Mutating a minibinder against a DUF4087 domain-containing protein

The target is a DUF4087 domain-containing protein from Rhizobiaceae.

Target sequence: MKTIRLALAALIGLGASSALAAPENRCGWVMNPTPGNWYLLDRDGDWTLSEQGSENEALGMENIGDISAGDYVASNGNYGYACGCMKVEADHAAKRITAVYSFSQKKISQCSKDKSLPKPE

Starting binder: MTRRERAVRRAERIPERRVPRKARRAVERNGFRLEEALVRDDGSYAFRALSASGNPLYLTENGRLLPDAAGLRPV

Co-folded model of the target and the binder:
Amino acid sequence: MKTIRLALAALIGLGASSALAAPENRCGWVMNPTPGNWYLLDRDGDWTLSEQGSENEALGMENIGDISAGDYVASNGNYGYACGCMKVEADHAAKRITAVYSFSQKKISQCSKDKSLPKPE
Amino acid sequence: MTRRERAVRRAERIPERRVPRKARRAVERNGFRLEEALVRDDGSYAFRALSASGNPLYLTENGRLLPDAAGLRPV
């Protein structure tokens, strides 16, 4: 009967080792400056989503969609950048985005007025 | 013990040879671990993978990320 009380102490010890990080919400300049090259420039620097000729493309790139259909700067022909927020899996050591769970395109002004962000150009 | 234990063996849920090479490569290049195969409504496979953070995600046979697990059934 008293074994139930021992579960409280064991639960605390075991629970600490099972903590999982939530996906990250990252907002900033979503850059597509040339074919197949995609980056996110946020307050923490530059993140790679995809590079042409590399097999290291993030899962869920299709969730970004066509950023040129929204509020967008065509800085290189039809290529350029937009402002957005994405829910991601990130590899901080490699500075890579490894999965894009969702994406919300924002107005350019949200990023251009954010002094924590680098310049997109 | 025998029936439940044999059915639950997770190490056998996704034999590596049954995962299309393209989907496996996409998952592994991003640091994810394939966990199990599932079946879509059209009879094709989908794959559950875990991120390094332990977040589950689901991919088609071509490595496209599905929005959720809706409609996926055990093999």
């Amino acid at each position: 009967m008293k074994t139930i009380r021992l579960a409280l102490a064991a639960l605390i010890g075991l629970g600490a080792s099972s903590a999982l990080a939530a996906p990250e919400n990252r907002c900033g300049w979503v850059m597509n400056p040339t074919p197949g090259n995609w980056y996110l420039l946020d307050r923490d620097g530059d993140w790679t989503l995809s590079e042409q000729g590399s097999e290291n493309e993030a899962l869920g790139m299709e969730n970004i969609g066509d950023i040129s259909a929204g509020d967008y700067v065509a800085s290189n022909g039809n290529y350029g950048y937009a402002c957005g927020c994405m829910k991601v899996e990130a590899d901080h050591a490699a500075k890579r985005i490894t999965a894009v769970y969702s994406f919300s395109q924002k107005k350019i002004s949200q990023c251009s007025k954010d002094k924590s962000l680098p310049k997109p150009e | 013990m025998t029936r439940r234990e044999r059915a639950v063996r997770r190490a056998e849920r996704i034999p590596e040879r049954r995962v299309p090479r393209k989907a496996r490569r996409a998952v592994e290049r991003n640091g994810f671990r394939l966990e199990e195969a599932l079946v879509r409504d059209d009879g094709s496979y989908a794959f559950r993978a875990l991120s390094a953070s332990g977040n589950p995600l689901y991919l088609t046979e071509n490595g496209r990320l599905l929005p959720d697990a809706a409609g996926l059934r055990p093999v």

All structures and binding changes here are computed predictions, not measurements.

1. Q: The binder's loop residue Ser53 hydrogen-bonds to target Glu89. Does mutating Ser53 to Met leave less predicted affinity than the parent sequence, the best design so far?
A: Yes, it leaves less, and the mutation is dropped. The candidate has no reliable bound position, possibly because methionine cannot replace serine's hydrogen bond to the carboxylate.

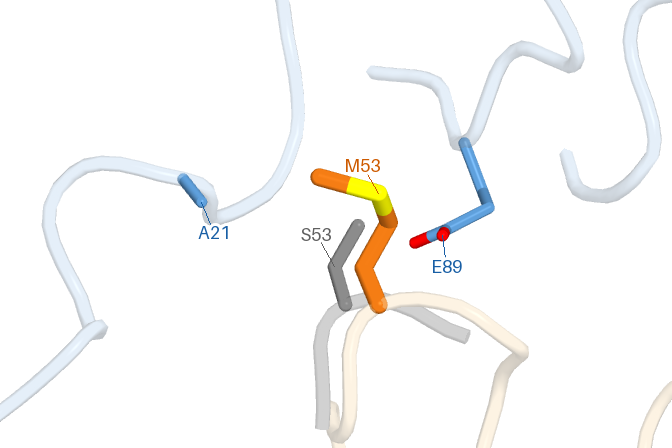
Ser53 to Met, with the old side chain gray, the new one orange, and target Ala21 and Glu89 blue. Each close-up shows one of several predicted models, with close polar atoms joined by dashes; a bond that most other predictions lack is treated as absent in the text.

2. Q: Arg25, in the binder's second helix, forms a salt bridge with target Glu55. True or false: Arg25 to Pro changes predicted binding very little.
A: True, so the parent sequence stays. Pro25 makes no lasting contact, while binder Leu65 gains packing against target Leu59. The bridge may be dispensable because binder Arg29 also pairs with Glu55.

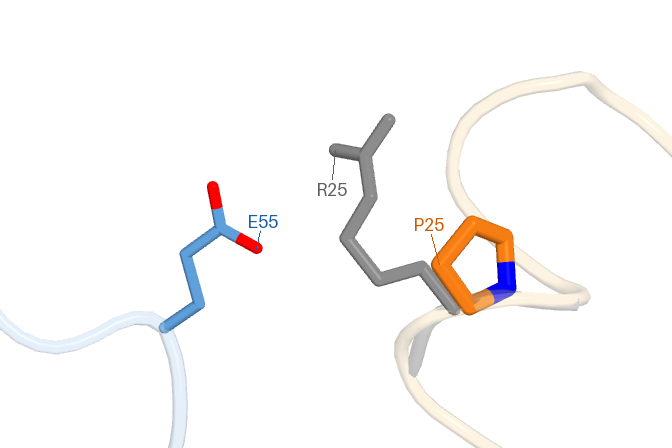
Arg25 to Pro beside target Glu55.

3. Q: The binder's loop residue Gly63 grazes target Leu59. Is my colleague right that Gly63 to Leu weakens predicted binding?
A: No, modelled binding is stronger, and this becomes the parent sequence. Leu63 only brushes target Glu62, while binder Leu65 takes over from binder Leu59 in packing against the target's Leu59. Replacing flexible glycine may steady the loop.

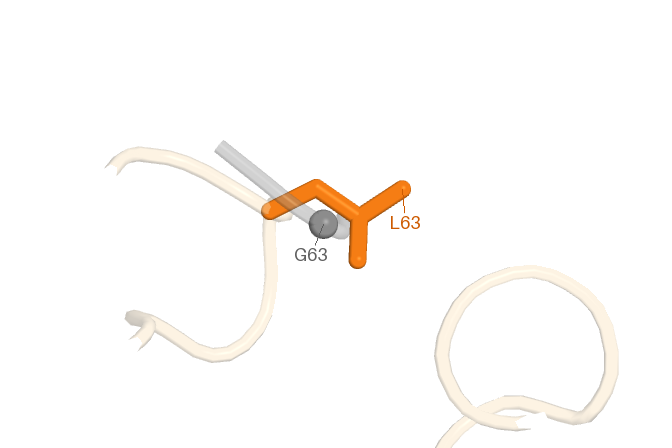
Gly63 to Leu, with no target residue close enough to draw.

4. Q: On the binder's strands, Phe32 rests against target Leu59, Glu89, Thr98 and Ala99, and Leu57 against target Leu59 and Tyr101; loop residue Leu63 skims target Glu62. Do Phe32 to Tyr, Leu57 to Trp and Leu63 to Ala together lower predicted affinity?
A: Yes, greatly, and none is kept. No convincing complex emerges. The larger rings may crowd the patch around target Leu59, though no single mutation can be blamed.

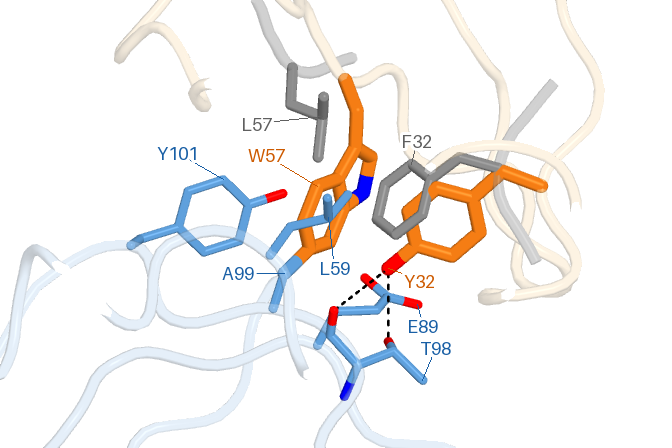
Phe32 to Tyr and Leu57 to Trp with target Leu59, Glu89, Thr98, Ala99 and Tyr101.

5. Q: Binder Val8 and Lys22, in helices, and Leu38, in the first strand, have no stable target contact. True or false: Val8 to Thr, Lys22 to Arg and Leu38 to Phe hardly alter predicted binding.
A: False; predicted binding improves, and all three join the parent sequence. The new residues also stay off the target, so contacts do not explain the gain.

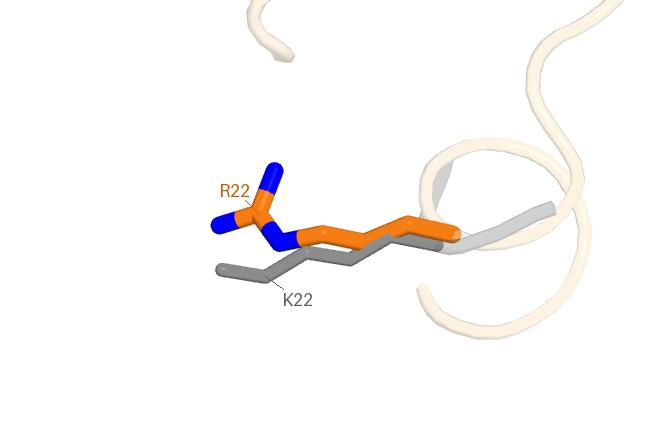
Lys22 to Arg, with no target residue nearby.

6. Q: Asn62, in a binder loop, has no regular partner on the target. Is Asn62 to Asp expected to bind more poorly, as my colleague thinks?
A: No, computed binding is comparable, and the parent sequence stands. Asp62 also lacks a partner, which probably explains why the added charge matters little.

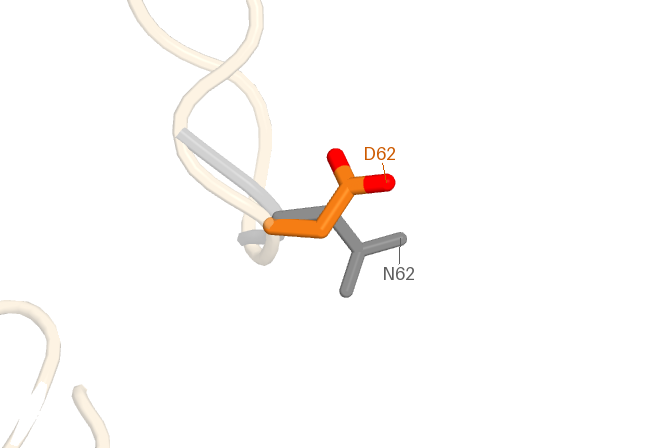
Asn62 to Asp, with no target residue in range.

7. Q: Binder Asn55, in the third strand, starts out hydrogen-bonded to target Glu89 and the Ala21 backbone, and against Pro23. Binder Phe32 covers the target's Leu59 patch, and loop residue Arg64 meets target Glu62. Do Phe32 to Leu, Asn55 to Lys and Arg64 to His reduce predicted affinity?
A: Yes, sharply, and they are discarded. The binder cannot be placed with confidence. Lost aromatic packing or lost amide hydrogen bonds could each contribute.

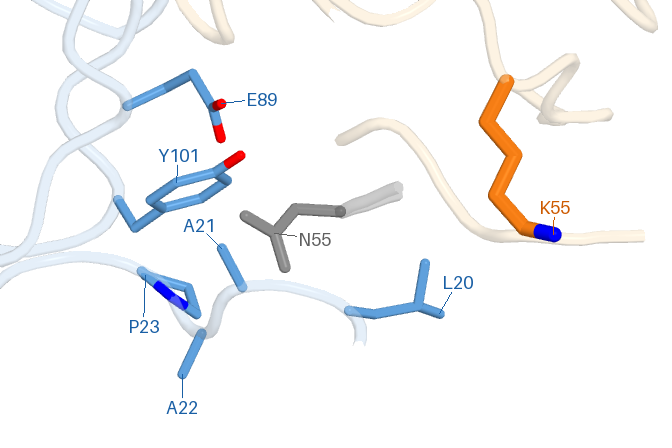
Asn55 to Lys, overlaid on the parent pose, near target Ala21, Pro23, Glu89 and Tyr101.

8. Q: Pro15 lies in a binder loop without persistent target contact. True or false: Pro15 to Ile changes modelled binding very little.
A: False; modelled binding deteriorates greatly, so proline stays. No dependable pose is found. Proline's rigid ring may help shape the binder's fold, an effect that target contacts cannot reveal.

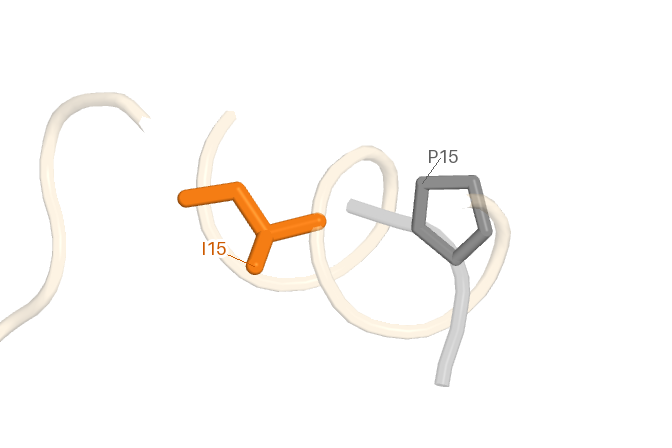
Pro15 to Ile, overlaid on the parent pose, with no target residue nearby.

9. Q: The binder's helical Ala26 grazes target Leu59, its Asn55 bonds to target Glu89, and its Leu63 brushes target Glu62. Is my colleague right to expect poorer binding from Ala26 to Asn, Asn55 to Arg and Leu63 to Tyr?
A: Yes, predicted binding falls, and the candidate is set aside. Asn26 bonds to the target's Glu57 backbone, and Tyr63 has no steady partner. Arg55 bonds to the target's Ala21 backbone, forms a salt bridge with Glu89 and lies against Ala22, Pro23 and Tyr101. However, the binder shifts, losing its Ser51 bond to target Glu89, Arg29 backbone bond to target Arg96 and Asn30 packing on target Leu59. These losses may outweigh the gains.

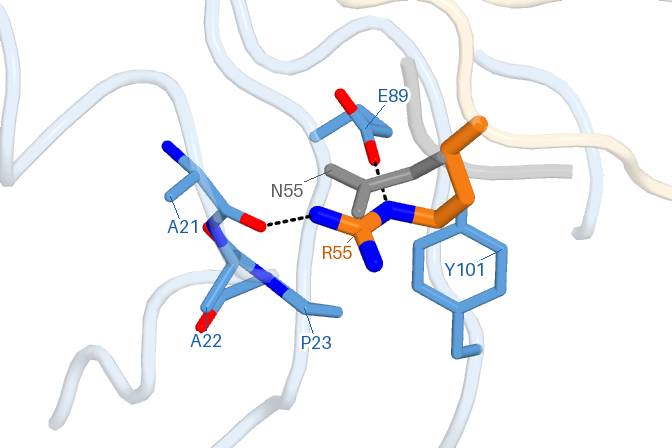
Asn55 to Arg with target Ala21, Ala22, Pro23, Glu89 and Tyr101.

10. Q: The binder's helical Val27 skims target Leu59, and its Ser53 bonds to target Glu89. Its loop residue Leu65 covers target Leu59 and Gly60, with a backbone hydrogen bond to Glu62. Do Val27 to Thr, Ser53 to Asp and Leu65 to Asp leave less predicted affinity?
A: Yes, far less, and they are dropped. The bound arrangement becomes uncertain. Plausibly, Asp53 repels target Glu89 while Asp65 puts charge on a hydrophobic surface.

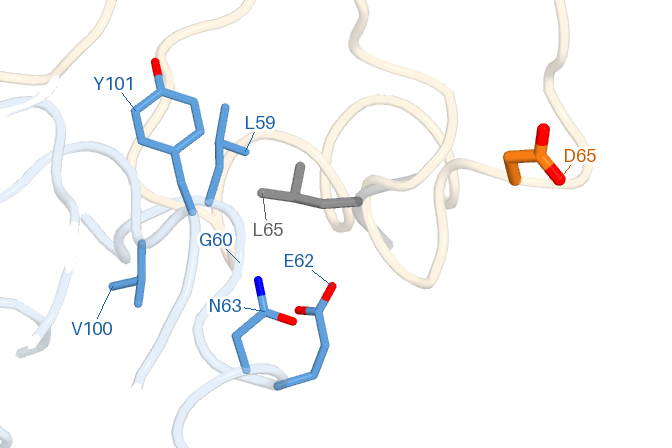
Leu65 to Asp, overlaid on the parent pose, near target Leu59, Gly60, Glu62 and Tyr101.

11. Q: Ser51, in the binder's second strand, nestles against target Glu89 and hydrogen-bonds to it. True or false: Ser51 to Arg scarcely affects predicted binding.
A: False; predicted binding deteriorates severely, and serine stays. No trustworthy complex results. Despite its complementary charge, arginine is probably too long for this close contact.

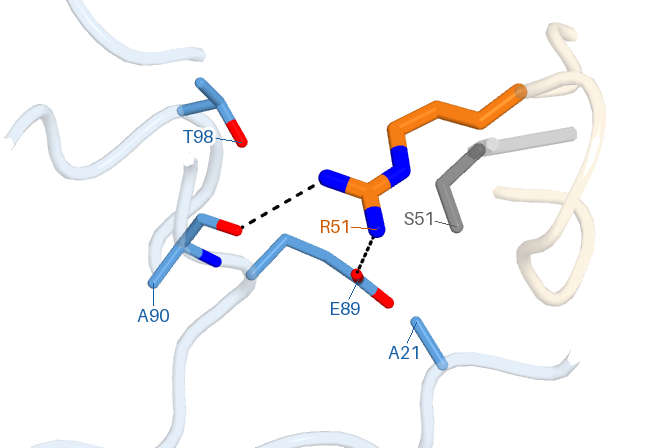
Ser51 to Arg with target Ala21, Glu89, Ala90 and Thr98.

12. Q: Pro56, in the binder's third strand, lightly touches target Tyr101. My colleague expects Pro56 to Trp to bind more poorly; do you agree?
A: Yes, computed binding is much weaker, and the mutation is rejected. The binder finds no clear placement. Proline may set the backbone shape that positions its neighbours Asn55 and Leu57.

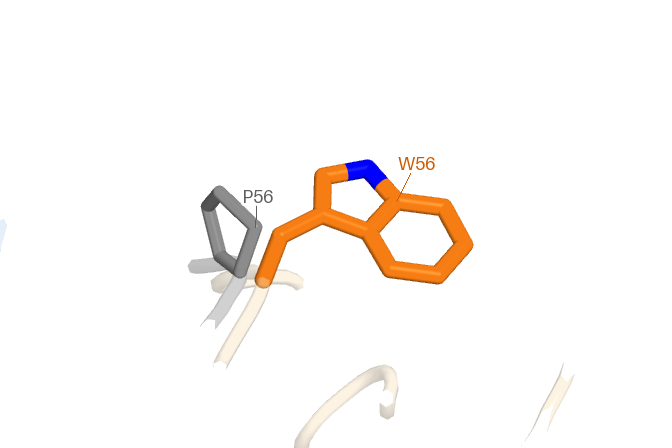
Pro56 to Trp, with no target residue close enough to draw.

13. Q: In the binder's second helix, Arg29 pairs with target Glu55 and makes a backbone bond to Arg96. Binder Asn30 bonds to target Arg96 and the Glu57 backbone and touches Leu59 and Thr98; binder Ser53 bonds to target Glu89. Do Arg29 to Leu, Asn30 to Arg and Ser53 to Asp lower predicted affinity?
A: Yes, and the parent sequence stands. In a shifted pose, Arg30 gains a salt bridge to target Glu57 and bonds to the Glu55 and Glu57 backbones. Leu29 merely rests on target Glu55, and Asp53 sits near target Glu89. That repulsion and the lost Glu55 bridge may both count.

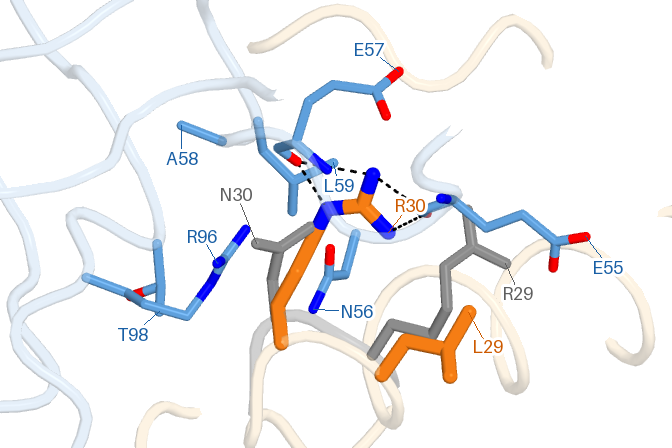
Asn30 to Arg and Arg29 to Leu near target Glu55, Glu57, Leu59, Arg96 and Thr98.

14. Q: The binder's loop residues Glu16 and Arg18 and its third-strand Leu59 currently lack steady target contacts. True or false: Glu16 to Arg, Arg18 to Ile and Leu59 to Ile change predicted binding very little.
A: False; predicted binding improves, and this becomes the parent sequence. Ile59 packs against target Leu59, while Arg16 and Ile18 stay clear. Isoleucine suits strands and may fill out the hydrophobic contact, though the loop mutations could also contribute.

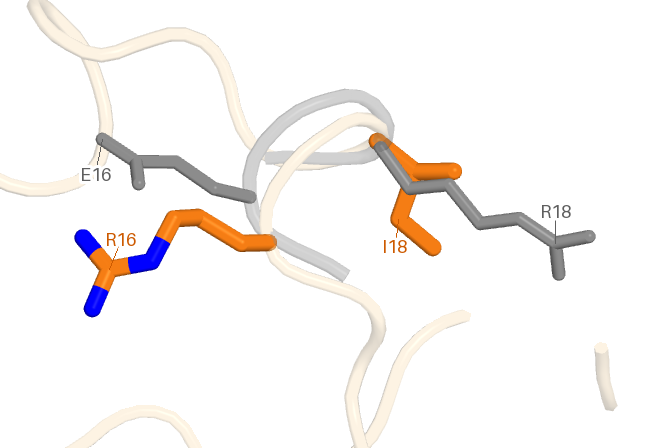
Glu16 to Arg and Arg18 to Ile, with no target residue nearby.

15. Q: Binder Val27 makes only glancing contact with target Leu59. Is Val27 to Trp predicted to bind more poorly, as my colleague suspects?
A: Yes, far more poorly, so valine stays. No credible pose appears, perhaps because the bulky indole fits neither against the target nor within the binder.

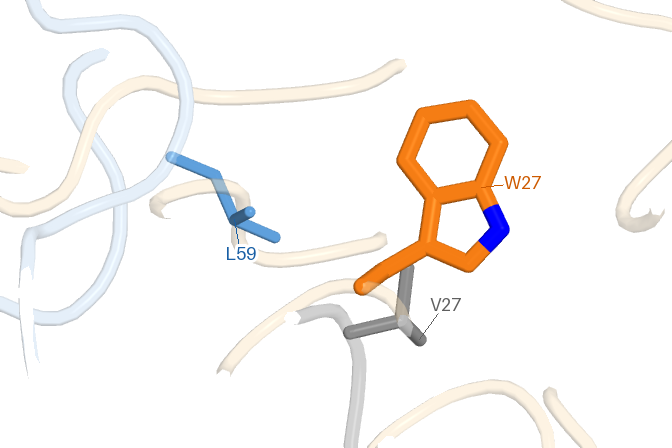
Val27 to Trp, overlaid on the parent pose, beside target Leu59.

16. Q: Binder Phe32 sits against target Leu59, Glu89, Thr98 and Ala99. Does Phe32 to Tyr alone retain less predicted affinity than the parent sequence?
A: Yes, much less, and it is dropped. Tyr32 gains a hydrogen bond to target Thr98 but loses Ala99, while binder Leu65 reaches target Tyr101. The site seems so closely fitted to phenylalanine that even an added hydroxyl is costly.

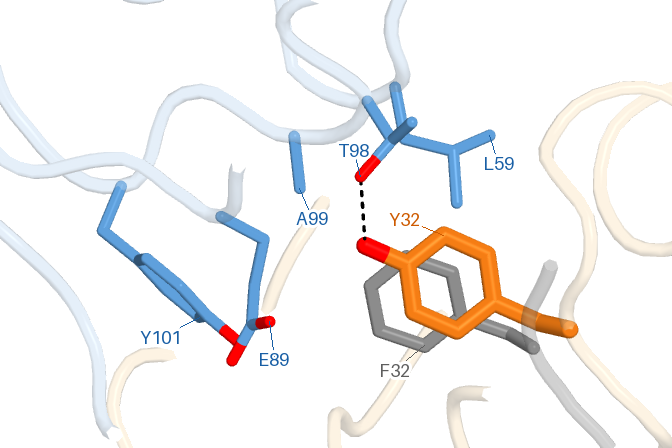
Phe32 to Tyr with target Leu59, Glu89, Thr98, Ala99 and Tyr101.

17. Q: Binder Arg29 pairs with target Glu55, binder Phe32 fills the patch by target Leu59, and binder Ser51 bonds to target Glu89. True or false: Arg29 to Asn, Phe32 to Trp and Ser51 to Gly leave predicted binding nearly unchanged.
A: False; predicted binding deteriorates greatly, and none is kept. Asn29 loses the salt bridge, Gly51 the hydrogen bond, and Trp32 the packing on target Glu89. Binder Asn30 and Leu57 also leave target Leu59. New backbone bonds from binder Ala52 and Ser53 to target Glu89 apparently cannot compensate.

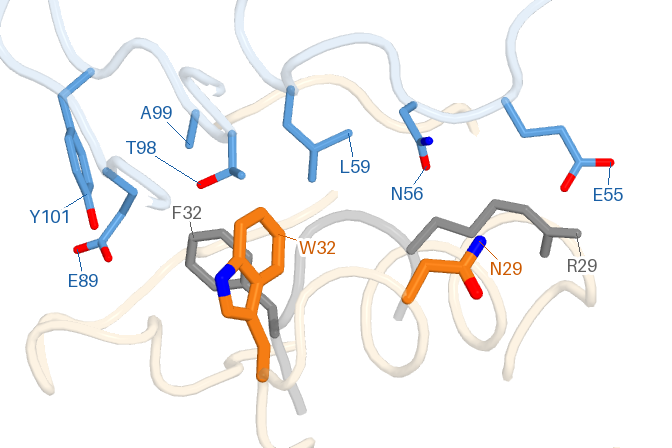
Phe32 to Trp and Arg29 to Asn near target Glu55, Leu59, Glu89, Thr98 and Ala99.

The best design is candidate 14, predicted to bind far better than the start. It carries Val8 to Thr, Glu16 to Arg, Arg18 to Ile, Lys22 to Arg, Leu38 to Phe, Leu59 to Ile and Gly63 to Leu.

Final binder: MTRRERATRRAERIPRRIVPRRARRAVERNGFRLEEAFVRDDGSYAFRALSASGNPLYITENLRLLPDAAGLRPV

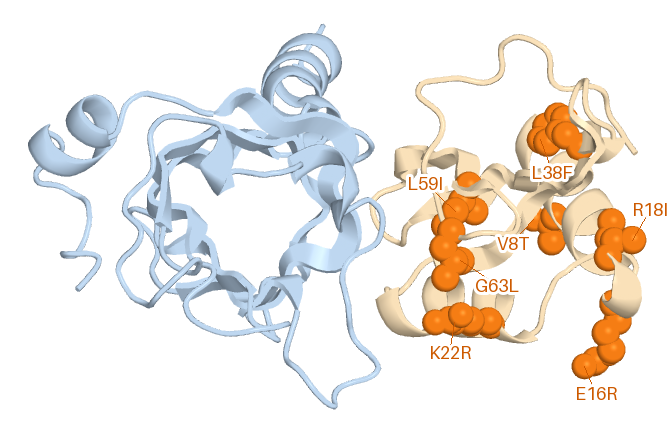
The final complex, with the target pale blue, the binder pale orange and mutated side chains as orange spheres.

The predictions favor a hydrophobic cluster around target Leu59, built from binder Phe32, Leu57, Ile59 and Leu65, whose backbone contact with target Glu62 adds a hydrogen bond. At target Glu89 they favor small, neutral hydrogen-bond donors: binder Ser51, Ser53 and Asn55. Binder Arg29 supplies a positive charge for target Glu55, and binder Asn30 an amide for target Arg96 and the Glu57 backbone.

In the binder, they disfavor a hydroxyl on Phe32, bulky replacements for Val27, Ser51, Ser53 or Pro56, and isoleucine in place of Pro15. Acidic residues at 53 and 65 also look unfavorable, though they appear only alongside other mutations. The predicted gains all come from mutations at the rim of the interface or away from it, with the central side chains left intact.